Researcher: The target is a diheme cytochrome c from Pseudomonadota, possibly just one domain of it: MTKLSKPLCALLLLAGLATQSAQADELRPAGHNATWQKECGTCHVAYPPSLLPAASWREMMNTLDRHFGTDASLEAAQAKEILNFLTANAGRRAALDRDGKPLQRITETNWFRHEHDEVPARLWKDARVKSPANCAACHQKAEAGDYSERSLRLPR

The starting design is a 63-residue minibinder: QELSPEEKERKEAEELRQQAKEAAREFYQRMQNGDDDGDGDLKSATFYVYTSNGVYKIKVEPA

Where do they meet?

Modeller: Mostly on the target's loops. The binder's first helix lies against target Thr42 to His44, Thr70, Asp71, Ser131 and Asn134. A binder loop reaches target Lys125 and Lys130, and the binder's tail meets target Phe68 and Arg105. All structures and binding outcomes here are computed, and none has been measured.

Researcher: Does A63G enhance binding to the target?

Modeller: No, it sharply reduces predicted binding. Ala63, at the binder's tip, rests against target Phe68, and with glycine no reliable complex emerges. Losing the methyl group and loosening the backbone may both matter.

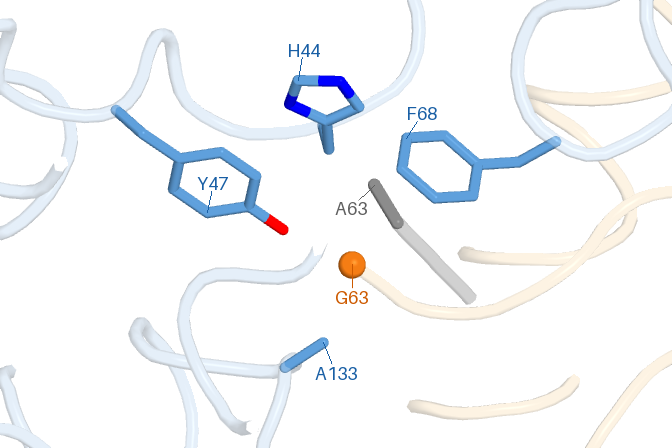
A63G near target His44, Tyr47, Phe68 and Ala133, with the old side chain gray, the new one orange and the target's residues blue. Throughout, dashed lines are the polar contacts of just the one model drawn; a bond that most other predictions lack is treated as absent in the text.

Researcher: Imagine a version differing only by A24L/M31R/N33A/D36N. How does its affinity compare?

Modeller: Predicted affinity is far lower, and the binder's placement becomes uncertain. Its helix originally sets Ala24 against target Thr70 and Met31 against target Ser131 and Asn134. Binder Asn33 has no stable contact, and Asp36 grazes target Lys130. Added bulk at 24 or charge at 31 could interfere, but the mutations cannot be separated.

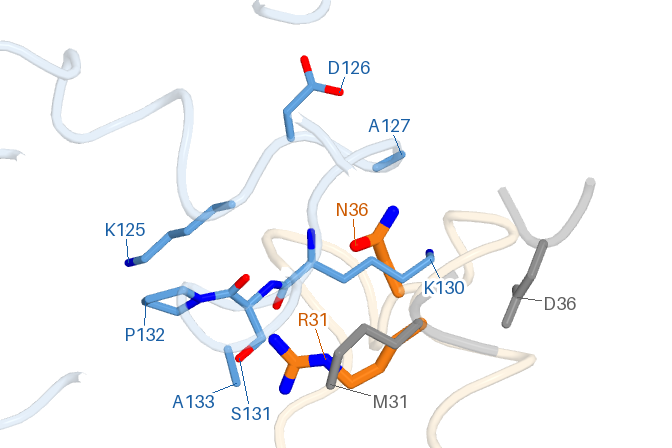
M31R and D36N, overlaid on the earlier design's pose, near target Lys125, Lys130 and Ser131.

Researcher: Does Y28F/M31Q raise, lower or preserve binding?

Modeller: It lowers predicted binding greatly, leaving no convincing pose. Binder Tyr28, which lies against target Cys43 and His44, loses its hydroxyl, while Met31 trades a greasy side chain for a polar amide. Either could be responsible.

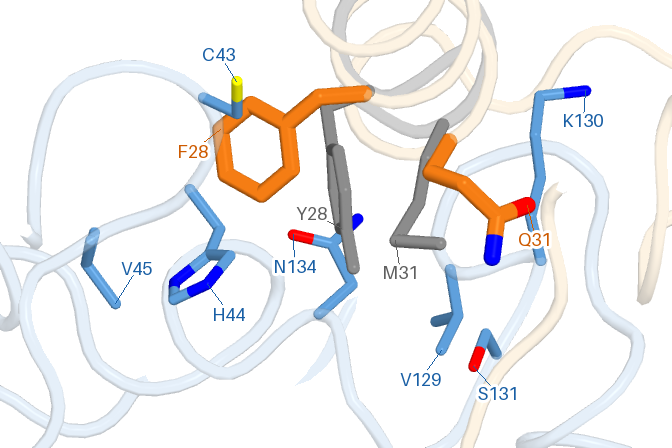
Y28F and M31Q, overlaid on the earlier design's pose, near target Cys43, His44, Ser131 and Asn134.

Researcher: Does K8F/A24H/D35E/D41I make the binder less effective?

Modeller: Yes, much less in the prediction, with no dependable complex. Binder Lys8 and Asp35 have no lasting contacts to lose, but Asp41 touches target Lys125 and Ala24 touches target Thr70. Histidine may crowd Thr70, as leucine might, though neither appears alone.

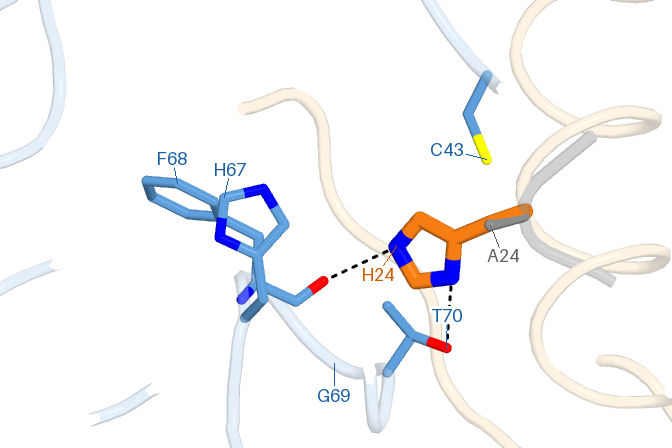
A24H near target Cys43, His67, Phe68, Gly69 and Thr70.

Researcher: Does A20S enhance binding?

Modeller: Yes, predicted binding improves greatly. Ala20, on the binder's helix, hydrogen-bonds through its backbone to target Thr70, whereas Ser20 bonds to the backbone of target Asp71. A small hydroxyl probably suits this spot because it reaches an exposed backbone group with little extra bulk. This variant becomes the working design.

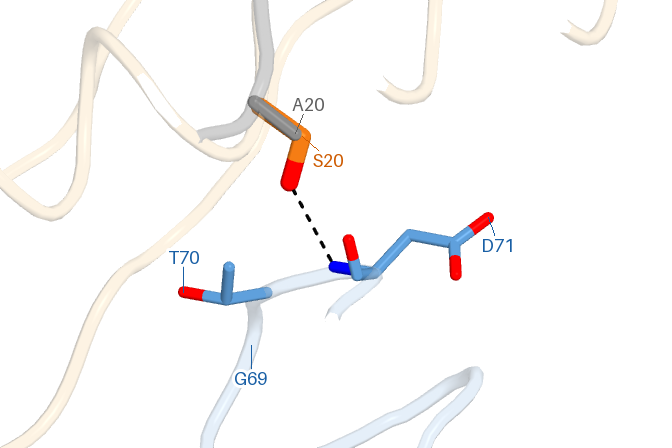
A20S beside target Gly69, Thr70 and Asp71.

Researcher: With D35E/D41L added, how does affinity compare?

Modeller: Predicted affinity is higher, and both mutations are kept. In the binder's loop, Asp41 touches target Lys125, while Leu41 covers Trp124 too, plausibly a good match for that aromatic ring. Glu35 newly brushes target Lys130.

Elsewhere, binder Gln32 gains a hydrogen bond to target Asn134, Asp36 settles against target Lys130, and Asp39 gains a backbone bond to target Lys125. Binder Met31 loses its backbone bond to Asn134, and Leu42 its packing against Lys130. Neither mutation can take sole credit.

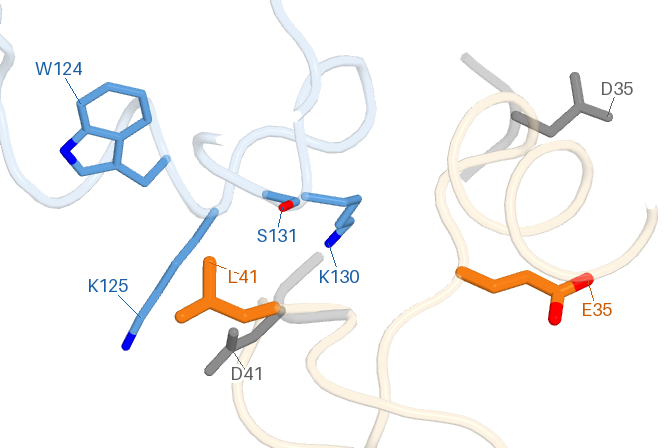
D41L and D35E near target Trp124, Lys125, Lys130 and Ser131.

Researcher: Does Q32A raise, lower or preserve binding?

Modeller: It preserves predicted binding. Alanine gives up binder Gln32's hydrogen bond to target Asn134, so that bond seems dispensable, perhaps because water serves about as well. The working design keeps Gln32.

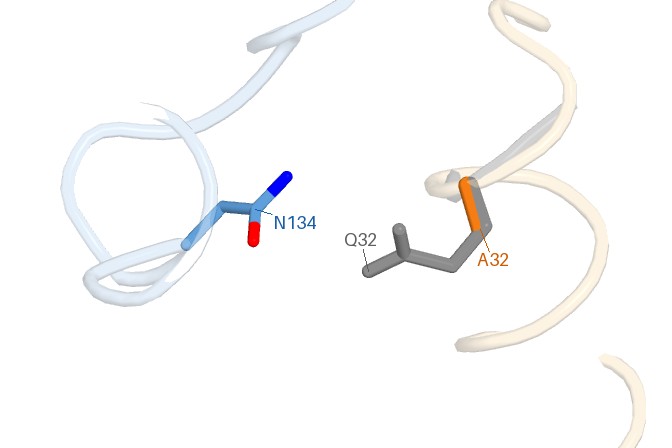
Q32A beside target Asn134.

Researcher: Does E12V/G38E make the binder less effective?

Modeller: No, it is predicted to be about equally effective. Binder position 12 in the helix and position 38 in the loop make no persistent target contact before or after, which probably explains the tolerance. Neither mutation is adopted.

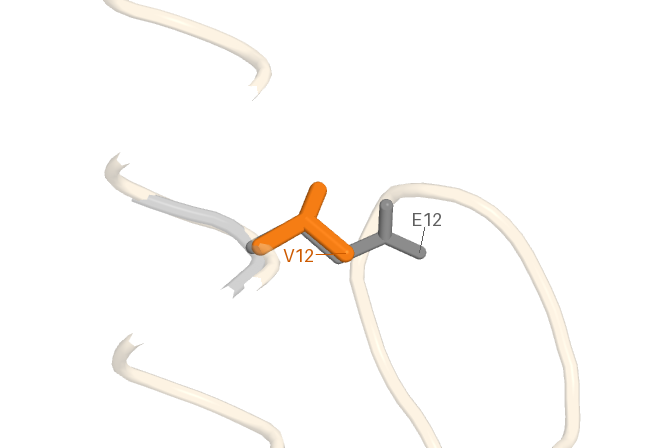
E12V, with no target residue close enough to draw.

Researcher: Does G40E/A63V enhance binding?

Modeller: No, predicted binding falls steeply. Binder position 40 keeps its backbone bond to target Lys130. Ala63 by now touches target His44 and Phe68, and valine adds Tyr47, while binder Leu42 regains its packing against Lys130.

However, binder Asp36 loses the salt bridge it has with Lys130 in the working design, and the hydrogen bonds from Gln32 and Asp39 go too. Replacing glycine may strain the loop, or valine may shift the tail.

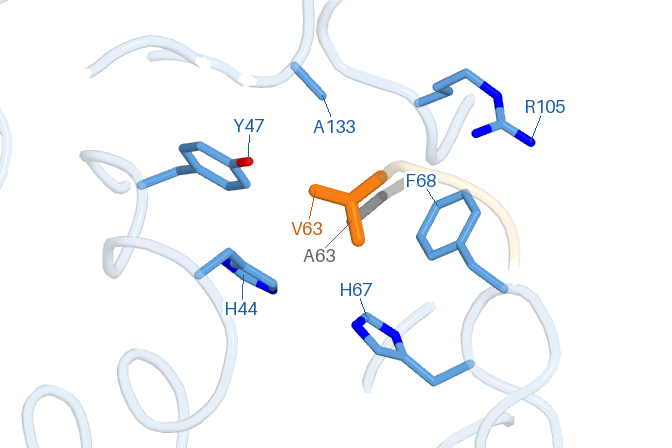
A63V near target His44, Tyr47, Phe68 and Arg105.

Researcher: Suppose the only difference is F27L/D36G. How does affinity compare?

Modeller: It is predicted to be much lower, with no well-defined pose. Glycine removes binder Asp36's packing and salt bridge with target Lys130. Binder Phe27 makes no consistent target contact but might support the fold, so the salt bridge is only one suspect.

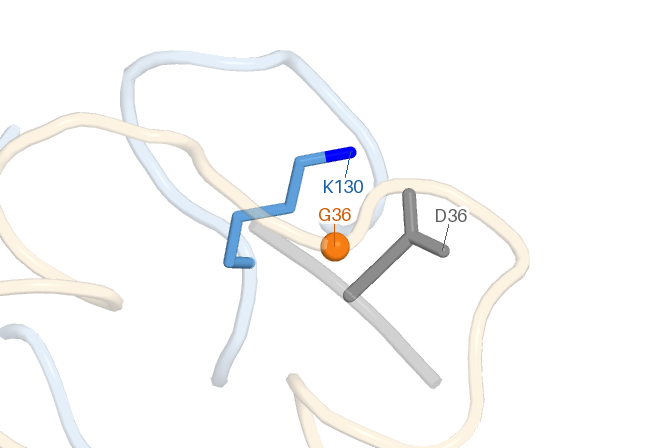
D36G, overlaid on the earlier design's pose, beside target Lys130.

Researcher: Does E61D/A63P raise, lower or preserve binding?

Modeller: It lowers predicted binding severely, and the complex cannot be placed with confidence. Binder Glu61 pairs its backbone with that of target Phe68 and forms a salt bridge with target Arg105. Aspartate keeps the charge but may be too short, while proline may constrain the tail where Ala63 meets target His44 and Phe68.

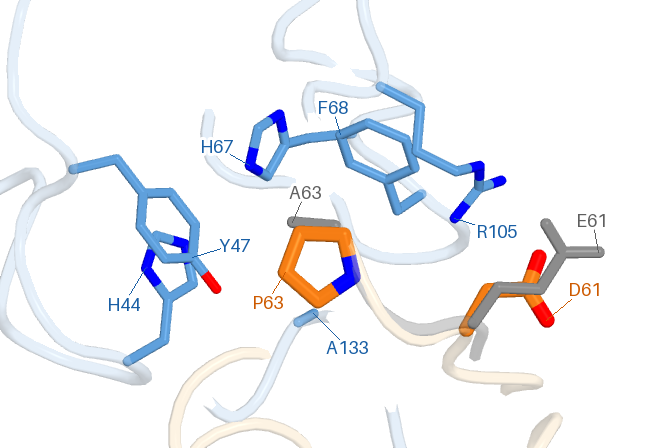
A63P and E61D near target His44, Tyr47, Phe68 and Arg105.

Researcher: Does E14A make the binder less effective?

Modeller: No, predicted binding is about the same. Neither residue at this position on the binder's helix engages the target, and alanine generally suits helices. The working design is unchanged.

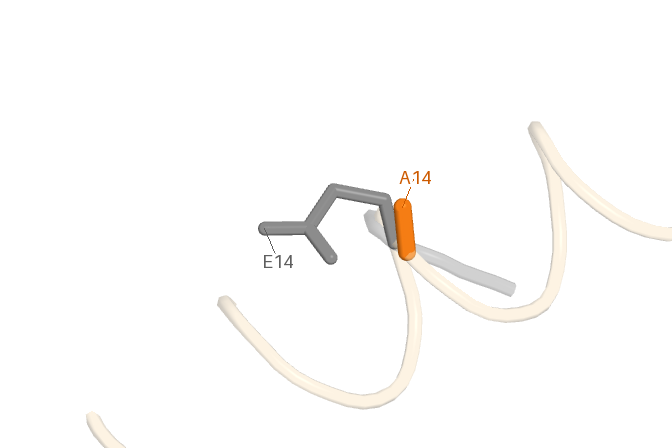
E14A, with no target residue within drawing range.

Researcher: Does R17M enhance binding?

Modeller: No, it greatly reduces predicted binding. In the working design, Arg17 lies against target Asp71 and hydrogen-bonds to the backbone of target Ser73. Methionine keeps neither contact, suggesting that a long, positive hydrogen-bond donor suits this acidic spot. Binder Gln32's bond to target Asn134 also disappears, but Q32A suggests that costs little.

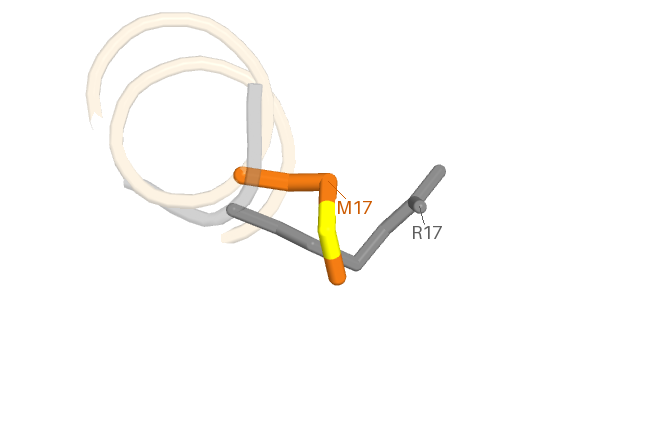
R17M, with the old binder overlaid on the new pose and no target residue near enough to draw.

Researcher: Imagine R25M alone. How does affinity compare?

Modeller: Predicted affinity is far lower, and no trustworthy pose remains. Arg25, on the binder's helix, only skims target Thr42 and Cys43 in the working design, so its contacts do not explain a loss this large.

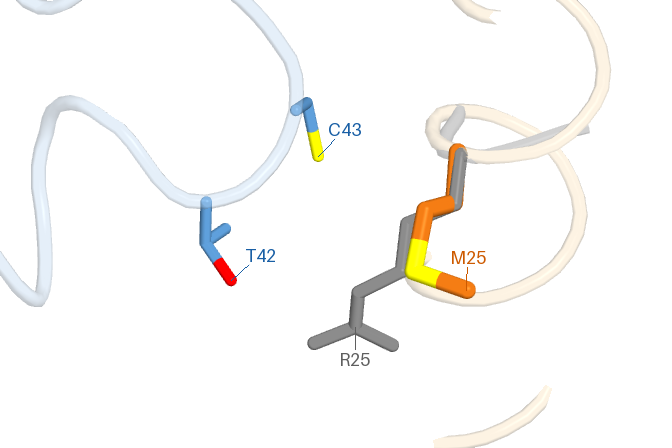
R25M, overlaid on the earlier design's pose, near target Thr42 and Cys43.

Researcher: Does Q32E/D36N/K59E/A63P raise, lower or preserve binding?

Modeller: It lowers predicted binding by a wide margin. Binder Glu32 merely brushes target Asn134 where glutamine makes a hydrogen bond, and Asn36 loses aspartate's hold on target Lys130. Binder position 59 grazes target Phe68 and Gly69 either way. Pro63 adds target Tyr47 and Ala133 to alanine's contacts.

Binder Met31, Glu35 and Gly38 gain backbone bonds to target Asn134, Ala127 and Lys130 respectively, while Asp39 loses its bond to target Lys125. As with G40E/A63V, extra contacts at the tip accompany a lost salt bridge and a poorer prediction, though the cause is not isolated.

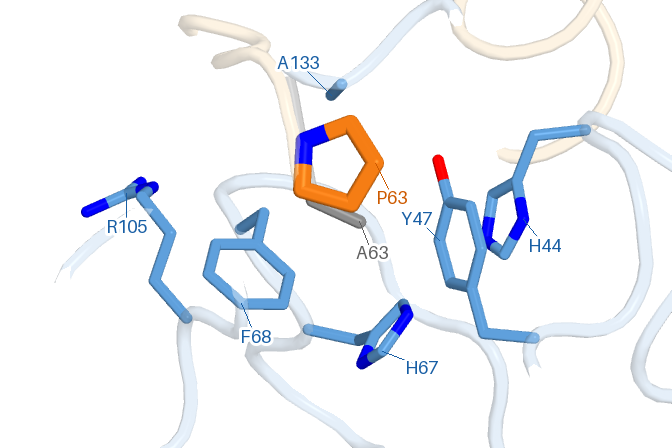
A63P near target His44, Tyr47, Phe68 and Ala133.

Researcher: Does V55T make the binder less effective?

Modeller: No, it is expected to bind about equally well. Position 55, on the binder's second strand, has no regular target contact with either residue, and threonine preserves valine's strand-friendly branched shape. The working design keeps valine.

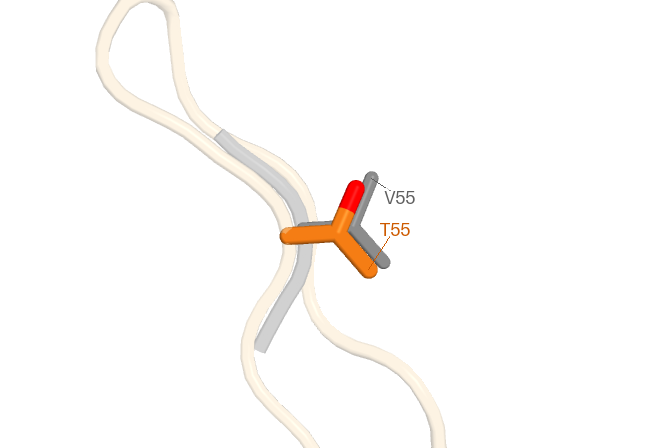
V55T, with no target residue close enough to show.

Researcher: Does K8F/E14A/L16Y/V60I enhance binding?

Modeller: Yes, it enhances predicted binding, and all four are kept. On the binder's helix, Tyr16 reaches target Asp71, where leucine has no stable contact. On its second strand, Val60 only skims target Phe68 to Thr70, while the slightly larger Ile60 sits against Gly69 and Thr70. Binder positions 8 and 14 stay clear of the target, and E14A alone is neutral. Closer packing at 16 and 60 is the likely explanation, though neither is isolated.

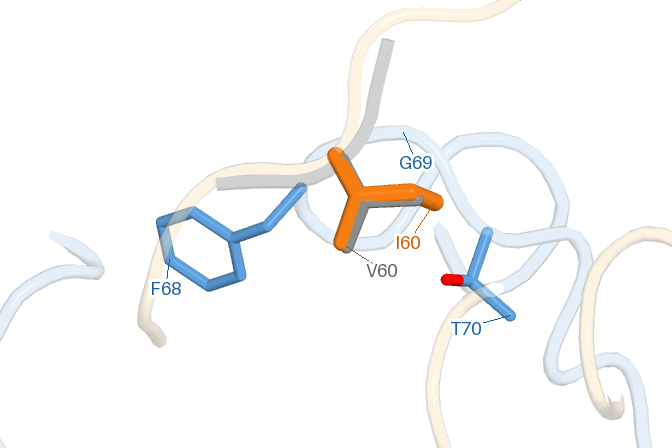
V60I beside target Phe68, Gly69 and Thr70.

Researcher: Which design comes out best overall?

Modeller: The one carrying K8F/E14A/L16Y/A20S/D35E/D41L/V60I. Its interface is modelled with confidence, and it is predicted to bind far better than the start: QELSPEEFERKEAAEYRQQSKEAAREFYQRMQNGEDDGDGLLKSATFYVYTSNGVYKIKIEPA

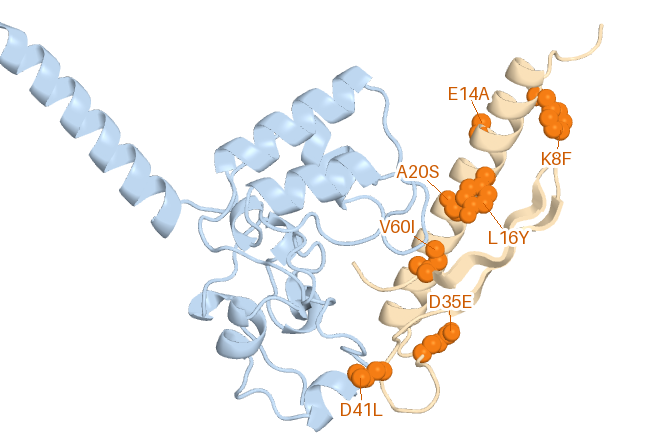
The whole final complex, with the target pale blue, the binder pale orange and the side chains that differ from the start as orange spheres.

Researcher: What does this target want from a binder?

Modeller: The predictions favor close contact with its loop from Phe68 to Ser73. The clearest evidence supports a small hydroxyl at binder position 20 and arginine at 17, both near target Asp71. Tyr16 and Ile60 appear to add packing along the same loop. Single mutations also argue for keeping binder Arg25 beside target Thr42 and Cys43, and for alanine over glycine at 63.

Combined mutations give weaker support to the rest: a small residue at binder position 24, Tyr28 against target Cys43 and His44, Met31 against target Ser131 and Asn134, and hydrophobic Leu41 against target Trp124. They also favor acidic Asp36 and Glu61, paired with target Lys130 and Arg105, and glycine at binder position 40.

The binder's Gln32 and its positions 12, 14, 38 and 55 tolerate the substitutions seen here. The predictions counsel against swapping either interface arginine for methionine and, more tentatively, against crowding position 24, giving up the salt bridges, or enlarging residue 63 just to add contacts.